# Fitting a minibinder to a phage head-tail connector protein

The surface in question belongs to a phage gp6-like head-tail connector protein from Pseudomonadota. It is built from helices and their neighboring loops, and it mixes aliphatic side chains with tyrosines and charged groups. Our binder is a 65-residue miniprotein with two helices.

Target sequence: MFDYKTIETLTDKIVTVEEAKNQCRVYDDYDLLYLESLIEAATEVTEKYLNRNILTSTVQIETDRPLMKLPRGLATGVNEFSYEKSIIDDGTRYVLDPTYWNFNEITGSVNVTKDGKDFLSTESPFRYRLEFTTGWSSEEVPQAIKHAILMLVSSLYENRESAAVGSGITVANIPVNHAFLLDKYKVHRIG

Starting binder: QSEAEQAQLIQQIKSVLQELEEIQEAAEGGGDDDDDDEDFLEFLRAIMEVLQEMLEKLEKARESQ

Backbone model:
Amino acid sequence: MFDYKTIETLTDKIVTVEEAKNQCRVYDDYDLLYLESLIEAATEVTEKYLNRNILTSTVQIETDRPLMKLPRGLATGVNEFSYEKSIIDDGTRYVLDPTYWNFNEITGSVNVTKDGKDFLSTESPFRYRLEFTTGWSSEEVPQAIKHAILMLVSSLYENRESAAVGSGITVANIPVNHAFLLDKYKVHRIG
Amino acid sequence: QSEAEQAQLIQQIKSVLQELEEIQEAAEGGGDDDDDDEDFLEFLRAIMEVLQEMLEKLEKARESQ
């Protein structure tokens, strides 16, 4: 398990309020802010389920190991690899020269070279930090993910209406339908 | 966003949270040991947590105005 922090995310939307209105068969703007809130909630829940950032994001992680597959989806680039020195432990961060590590963009992994390991052996390194990018552009988000978010929005929206109608079956099916669309994109946790 | 629109949004979120709590109670009262029920309850809790956080942010914003 990694301690991570998302520094920056695209401000675009994965689904639009117009798409949500069409999914919910809503023809006016009376519930506009509510639909926007449901889109936000459904998007966040879907990211939690996938264990990834969907839209292009800059992520920072701290780790005790300098060799790893980067979390939160397939990484697209590494901005910085840094560390602290345990014998000094004054908060100063040192940037590891890029010649001492490799980024494999096919696997989303970072590896320290042999020369990098030799260099680090004299540095008393700890609290490694990587800053990297991951996620899809808004145009490249898989349609299955967009559809799963829209289905969740629709189910939540109808549930408010369902209190008057008494249909519980739509909500009972959300986890099955949501998982069916999403499982191939899910990033499994290690640990 | 006007104060009236914020109040309406808060009420709508409270209403759906109340409905989800009723569904949660019904599912917990079913007594099934099926793994699908546990996945459903975990998913439902995640939705409710996100909506509750949104509600708290909206209520704090109104108190600050």
């Amino acid at each position: 398990m990694f301690d991570y922090k998302t520094i920056e995310t695209l401000t675009d939307k994965i689904v639009t309020v117009e798409e949500a209105k069409n999914q919910c068969r809503v023809y006016d703007d009376y519930d506009l802010l509510y639909l926007e809130s449901l889109i936000e909630a459904a998007t966040e829940v879907t990211e939690k389920y996938l264990n990834r950032n969907i839209l292009t994001s800059t992520v920072q992680i701290e780790t005790d190991r300098p060799l790893m597959k980067l979390p939160r989806g397939l990484a697209t680039g590494v901005n910085e690899f840094s560390y602290e020195k345990s014998i000094i432990d004054d908060g100063t961060r040192y940037v590891l020269d890029p010649t001492y590590w490799n980024f494999n963009e096919i696997t989303g992994s970072v590896n320290v070279t042999k020369d990098g390991k030799d260099f680090l052996s004299t540095e008393s390194p700890f609290r490694y930090r990587l800053e990297f990018t991951t996620g899809w552009s808004s145009e490249e988000v898989p349609q299955a993910i967009k559809h799963a978010i829209l289905m969740l929005v629709s189910s939540l929206y109808e549930n408010r209406e369902s209190a008057a109608v008494g249909s519980g079956i739509t909500v009972a099916n959300i986890p099955v339908n949501h998982a069916f669309l999403l499982d191939k994109y899910k990033v499994h946790r290690i640990g | 966003q006007s104060e009236a629109e914020q109040a309406q949004l808060i009420q709508q979120i409270k209403s759906v949270l109340q409905e989800l709590e009723e569904i949660q109670e019904a599912a917990e009262g079913g007594g099934d040991d099926d793994d699908d029920d546990e996945d459903f309850l975990e998913f439902l809790r995640a939705i409710m947590e996100v909506l509750q956080e949104m509600l708290e942010k909206l209520e704090k914003a109104r108190e600050s105005q």

Everything said here about structures and binding comes from computational prediction, not measurement. A script makes each variant by swapping residues in the best design so far, the incumbent. Swaps always refer to the binder, and target residues are identified as such.

## 1. E19Q and L51F

With E19Q on helix 1 and L51F on helix 2, predicted affinity roughly equals that of the starting design. One swap removes a charge and the other adds an aromatic ring, but neither design settles into a reliable position on the target, so there are no contacts to compare. The start remains the incumbent.

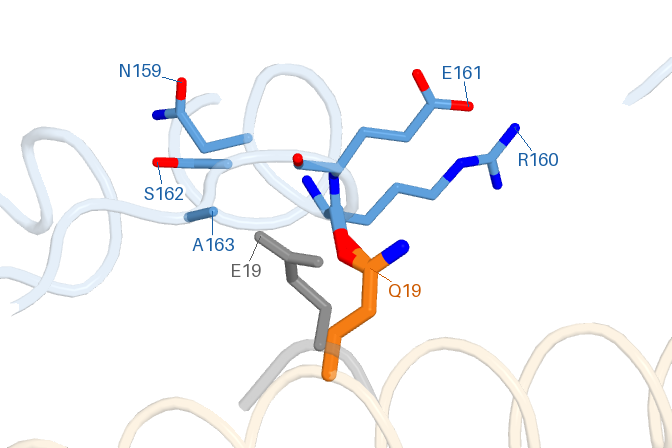
E19Q, with the old side chain in gray, the new one in orange and target residues N159 through A163 in blue. The close-ups each come from a single predicted structure, whose polar contacts are dashed; the discussion ignores those that don't recur across predictions.

## 2. Q1S and Q8R

Against the incumbent, Q1S with Q8R likely wins on binding, and by a wide margin. The binder now has a well-defined pose. R8, on helix 1, lies against target Y30 and hydrogen bonds to its backbone, a natural job for a long side chain tipped with donors. S1, at the start of the chain, finds no lasting partner, so arginine is the more plausible cause. Both swaps carry forward.

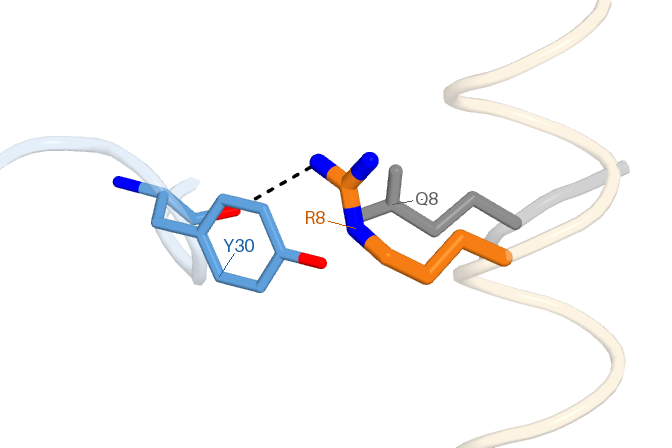
Q8R beside target Y30.

## 3. Q12N and E19L

One would expect the Q12N and E19L variant to bind more weakly than the incumbent. On helix 1, Q12 hydrogen bonds to target D31 and rests on Y34. The shorter asparagine keeps Y34 and touches target R160 but drops the bond. Position 19 moves from R160 to target N159 and A163. Helix 2 gains contacts, including a salt bridge from E42 to target K186, so the contacts alone don't settle why the variant is discarded.

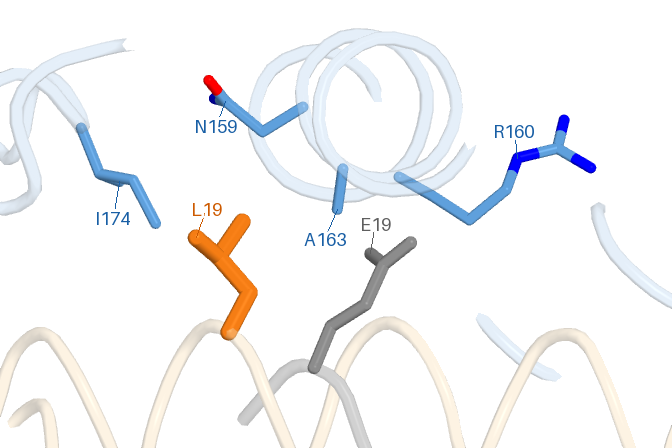
E19L among target N159, R160, A163 and I174.

## 4. L9I and E53R

The predicted affinity conferred by L9I and E53R trails the incumbent's badly. L9, on helix 1, spans target L33 and Y34, whereas isoleucine, which branches closer to the backbone, keeps only L33. Binder L20 also leaves target L156. On helix 2, R53 turns a repulsion with target E44 into a salt bridge but sits near the target's positive K48. Either poorer packing or the new repulsion could be responsible, and neither swap stays.

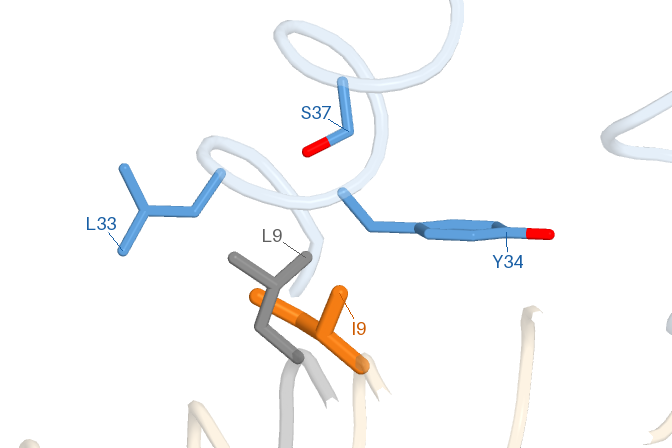
L9I with target L33, Y34 and S37.

## 5. I47L and M54V

I47L and M54V, both on helix 2, likely lose heavily on binding. L47 meets the same target residues as isoleucine, V45 and L156. The visible damage is at 54, where methionine stretches across target S37, E40 and A41, while the short valine only grazes E40. That suggests lost reach is the problem, though the pair doesn't isolate it. The incumbent stands.

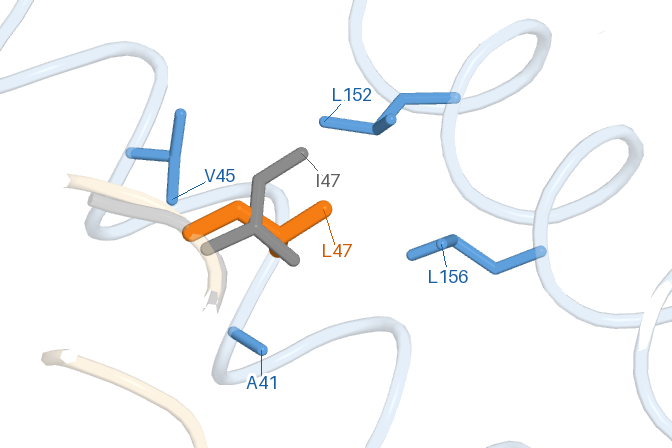
I47L facing target A41, V45, L152 and L156.

## 6. Q12N and V50I

Expect a weaker hold on the target from Q12N with V50I. N12 gives up the hydrogen bond to target D31 and makes one to R160. On helix 2, I50 adds target V45 to the valine's contacts with A41 and E44. These look like fair trades, and they don't readily explain the loss. Both swaps are dropped.

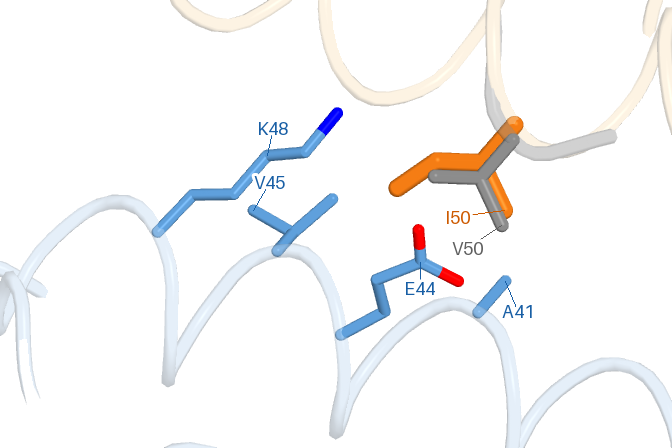
V50I against target A41, E44, V45 and K48.

## 7. Q12N and I13N

With Q12N and I13N, computed affinity falls far below the incumbent's, and the variant is set aside. The binder can no longer be placed with confidence. I13 only brushes target Y34 and S37, so its value may lie in supporting the binder's own fold. Asparagine is polar and a poor helix former, and two in a row could unsettle helix 1.

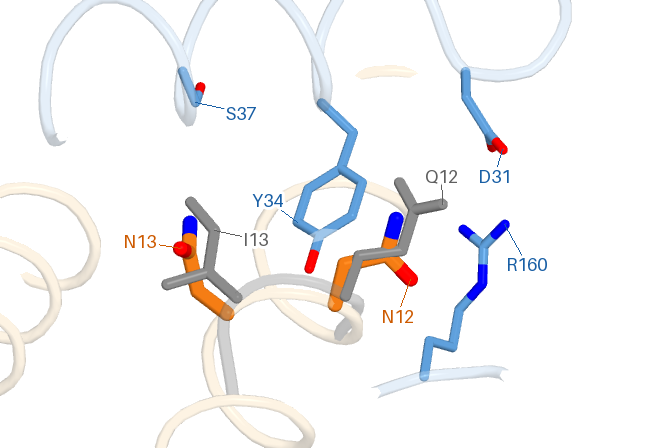
Q12N and I13N laid onto the earlier design's pose, near target D31, Y34, S37 and R160.

## 8. E19T and K57R

E19T with K57R likely beats the incumbent on binding. Where glutamate leaned on target R160, the compact threonine nestles against N159 and A163 and hydrogen bonds to the N159 backbone. Binder S15 gains a bond to the backbone of target R160. On helix 2, lysine 57 had no stable partner, but arginine forms a salt bridge with target E40. Either site could supply the gain, and both swaps are kept.

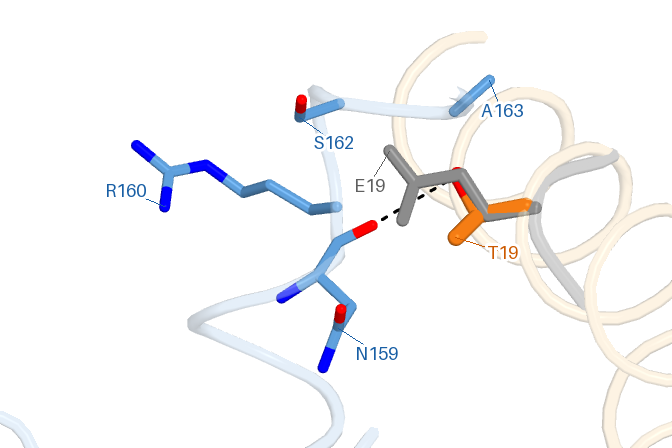
E19T beside target N159, R160, S162 and A163.

## 9. I47K and E49Y

One would expect the I47K and E49Y variant to bind far more weakly. No dependable pose remains. I47 sat on the target's hydrophobic V45 and L156, where burying a charged lysine should be costly, and tyrosine cannot replace the salt bridge from E49 to target K48. The buried charge is the stronger suspect. The incumbent is unchanged.

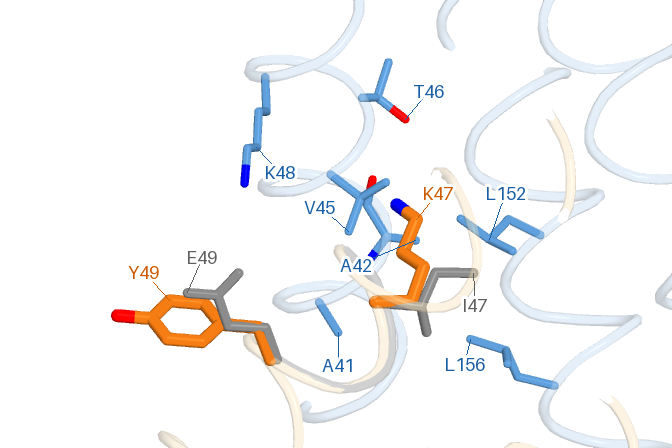
I47K and E49Y laid onto the earlier design's pose, with target residues including V45, K48, L152 and L156.

## 10. E22N and D36E

The modelled affinity conferred by E22N and D36E exceeds the incumbent's. The contacts offer little explanation. On helix 1, E22 rested on target A163, while N22 just skims S162. Position 36, on helix 2, has no persistent contact either way, and binder F40 loses target V171. Both swaps join the incumbent.

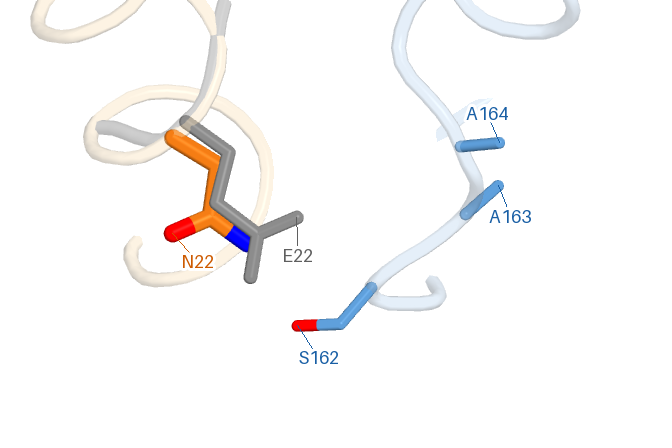
E22N near target S162, A163 and A164.

## 11. R8I and L9M

Against the incumbent, R8I with L9M likely loses on binding by a large margin. Methionine preserves the leucine's contacts with target L33 and Y34, but I8 lets go of Y30 entirely. Further along helix 1, Q12 and T19 lose their hydrogen bonds to target D31 and N159. Arginine may therefore help hold the whole helix in place. Neither swap is kept.

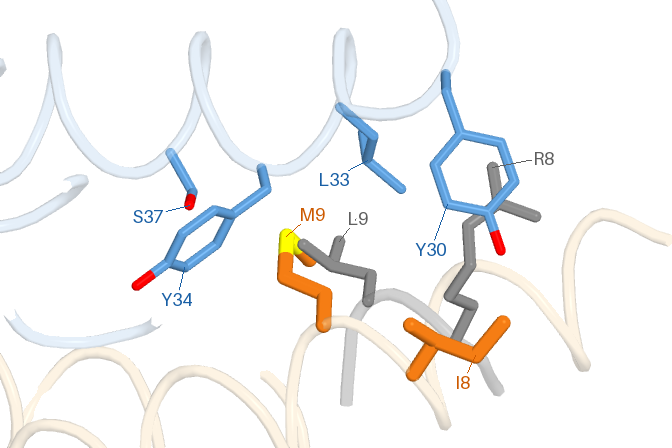
R8I and L9M with target Y30, L33, Y34 and S37.

## 12. V16L and M54W

The V16L and M54W variant is expected to bind less tightly. Both side chains grow, yet neither appears to fit better. On helix 1, V16 packed against target R160, while leucine makes only glancing contacts around it. W54 keeps target S37 but loses E40 and A41. The salt bridges from binder E49 and R57 vanish too, as does the T19 hydrogen bond, perhaps because the bulk disturbs the seating. The incumbent stays.

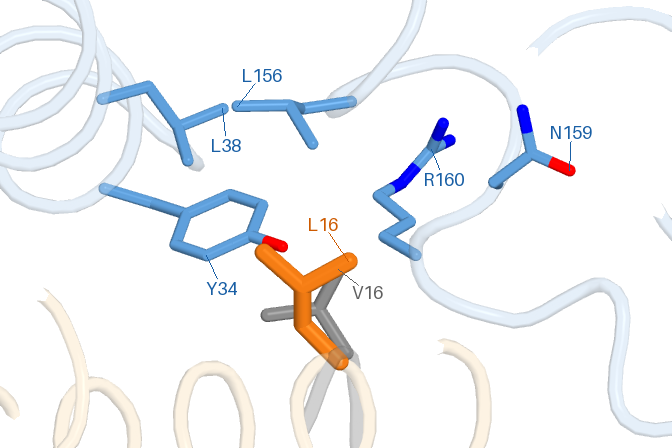
V16L among target Y34, L38, L156, N159 and R160.

## 13. Q12M and L51K

Predicted affinity with Q12M and L51K trails the incumbent's. Methionine lies on target L33 and Y34 without the bond to D31, and lysine abandons the leucine's contact with target A41. The whole binder shifts: T19 now bonds to target Y34, while R8 comes off target Y30. The new contacts apparently don't repay the old ones, and the variant is dropped.

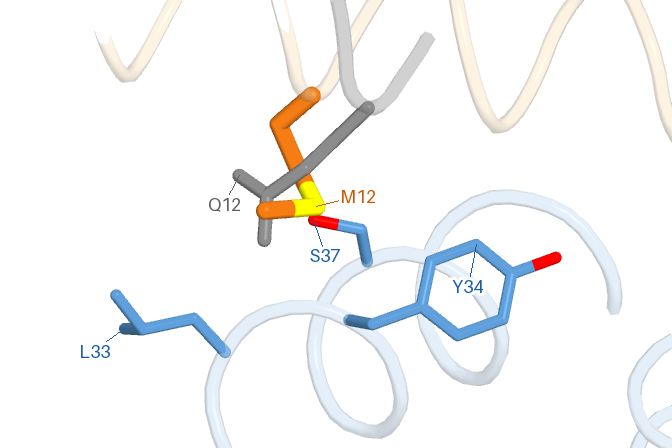
Q12M with the old binder laid onto the new pose, beside target L33, Y34 and S37.

## 14. Q12I and I47V

Q12I with I47V likely loses a great deal of binding strength. I12 keeps target Y34 but cannot hydrogen bond to D31, which pairs with binder R8 instead. V47, a carbon smaller than isoleucine, touches target V45 but no longer reaches L156. Binder S15 and T19 also lose their bonds to the target backbone. Both helices seem to suffer, and the incumbent holds.

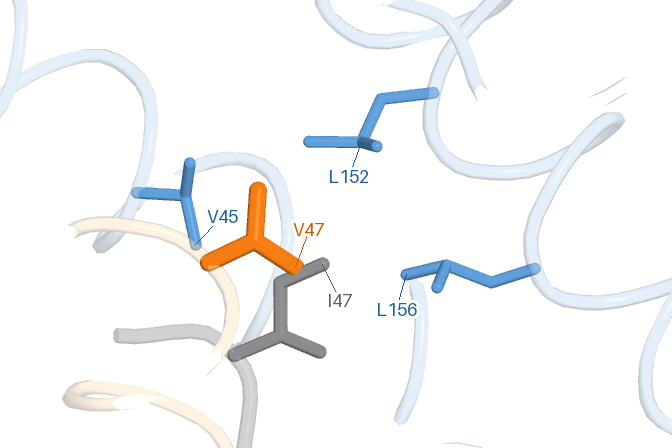
I47V facing target V45, L152 and L156.

## 15. F40V and A46Y

One would expect the F40V and A46Y variant to bind about as tightly as the incumbent. Both sit on helix 2. Alanine scarcely reached target V45 and K48, whereas tyrosine lies against K48 and Y49. Meanwhile, position 40 trades target A172 and P175 for V176, and binder F43 loses target I174. Gains and losses may cancel, and neither swap carries forward.

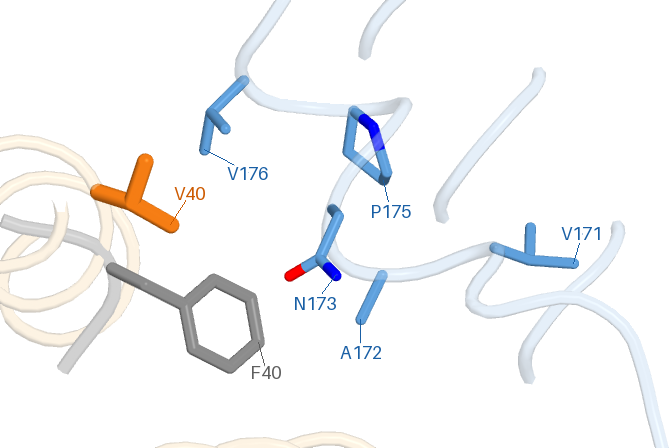
F40V near target V171, A172, N173, P175 and V176.

## 16. A46L and I47L

A46L and I47L lift computed affinity above the incumbent's. L46 reaches target K48 and Y49, whose aliphatic stem and aromatic ring suit a leucine, and L47 keeps target V45 and L156. Binder V16 and F43 gain target L156 and Y49 respectively, although E49 loses its salt bridge. Added packing at 46 is the likeliest benefit. Leucine is evidently acceptable at 47, which points further toward M54V as the trouble in variant 5. Both swaps are adopted.

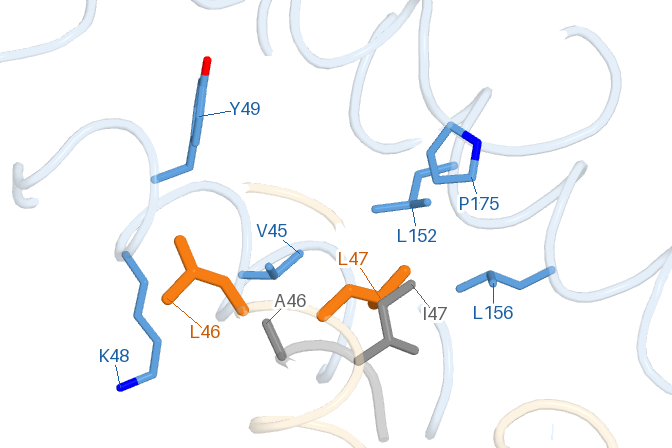
A46L and I47L with target V45, K48, Y49, L152, L156 and P175.

## 17. D37T and D39S

Against the incumbent, D37T with D39S likely ties on binding. Both remove negative charge from helix 2. Position 37 has no regular partner before or after, while S39 ends a close approach to the target's like-charged D183. That relief may be minor, or offset by T19 losing its bond to target N159. The incumbent remains.

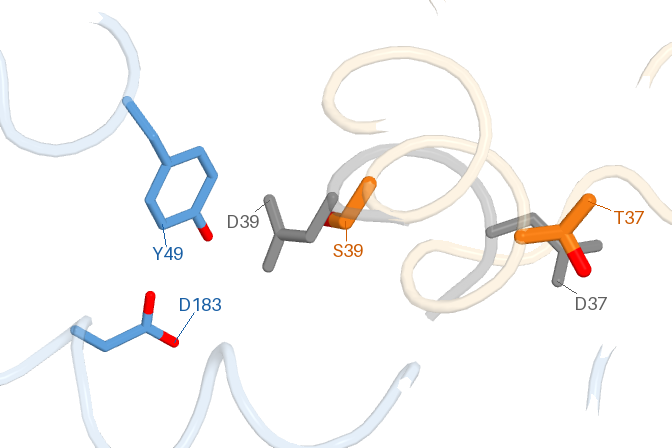
D37T and D39S with target Y49 and D183.

## 18. Q12N and D39S

Expect about the same binding strength from Q12N with D39S. N12 keeps target Y34 without bonding to D31, and S39 avoids the repulsion from target D183 while just brushing Y49. Either the effects balance or neither matters much here, so the D31 bond is not indispensable. Neither swap is taken up.

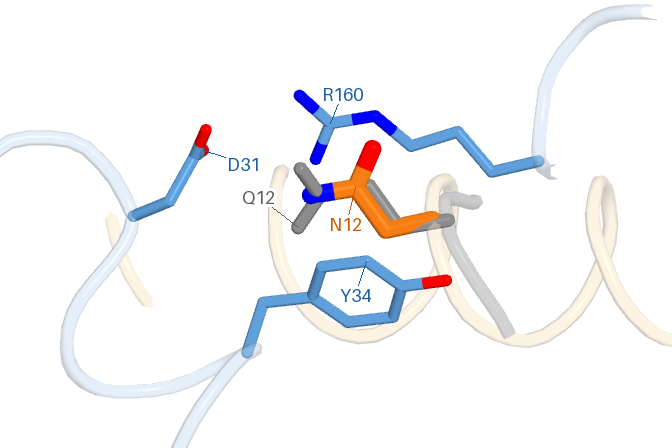
Q12N beside target D31, Y34 and R160.

## The final design

The best design is variant 16, which carries Q1S, Q8R, E19T, E22N, D36E, A46L, I47L and K57R. It has a confidently modelled interface and is predicted to bind far better than the start.

Final binder: SSEAEQARLIQQIKSVLQTLENIQEAAEGGGDDDDEDEDFLEFLRLLMEVLQEMLERLEKARESQ

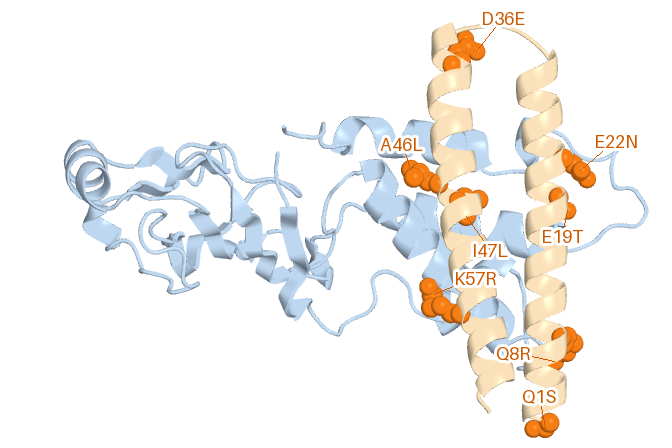
The whole final complex, with the target in pale blue, the binder in pale orange and side chains that differ from the start as orange spheres.

## What this target wants

Because swaps came in pairs, preferences at single positions are inferences. Along helix 1, the predictions favor side chains that hydrogen bond to the target's loops. Arginine at 8 engages target Y30 and D31, while serine at 15 and threonine at 19 bond to the backbone of target R160 and N159. Leucine at 9 covers target L33 and Y34. Glutamine is the safest choice at 12, although asparagine ties in one pairing.

Along helix 2, they favor hydrophobic side chains with enough reach. F43 meets target V45, Y49 and L152, leucine at 46 covers K48 and Y49, and leucine or isoleucine at 47 spans V45 and L156. Binder V50, L51 and M54 gather around target A41, and arginine at 57 pairs with target E40.

The predictions disfavor variants that put lysine at 47 or 51, shrink 47 or 54 to valine, enlarge 16 and 54 together, put asparagine at 13 or give up R8. Relieving a like-charge contact at 39 or 53 brings no net predicted gain in the pairs tried.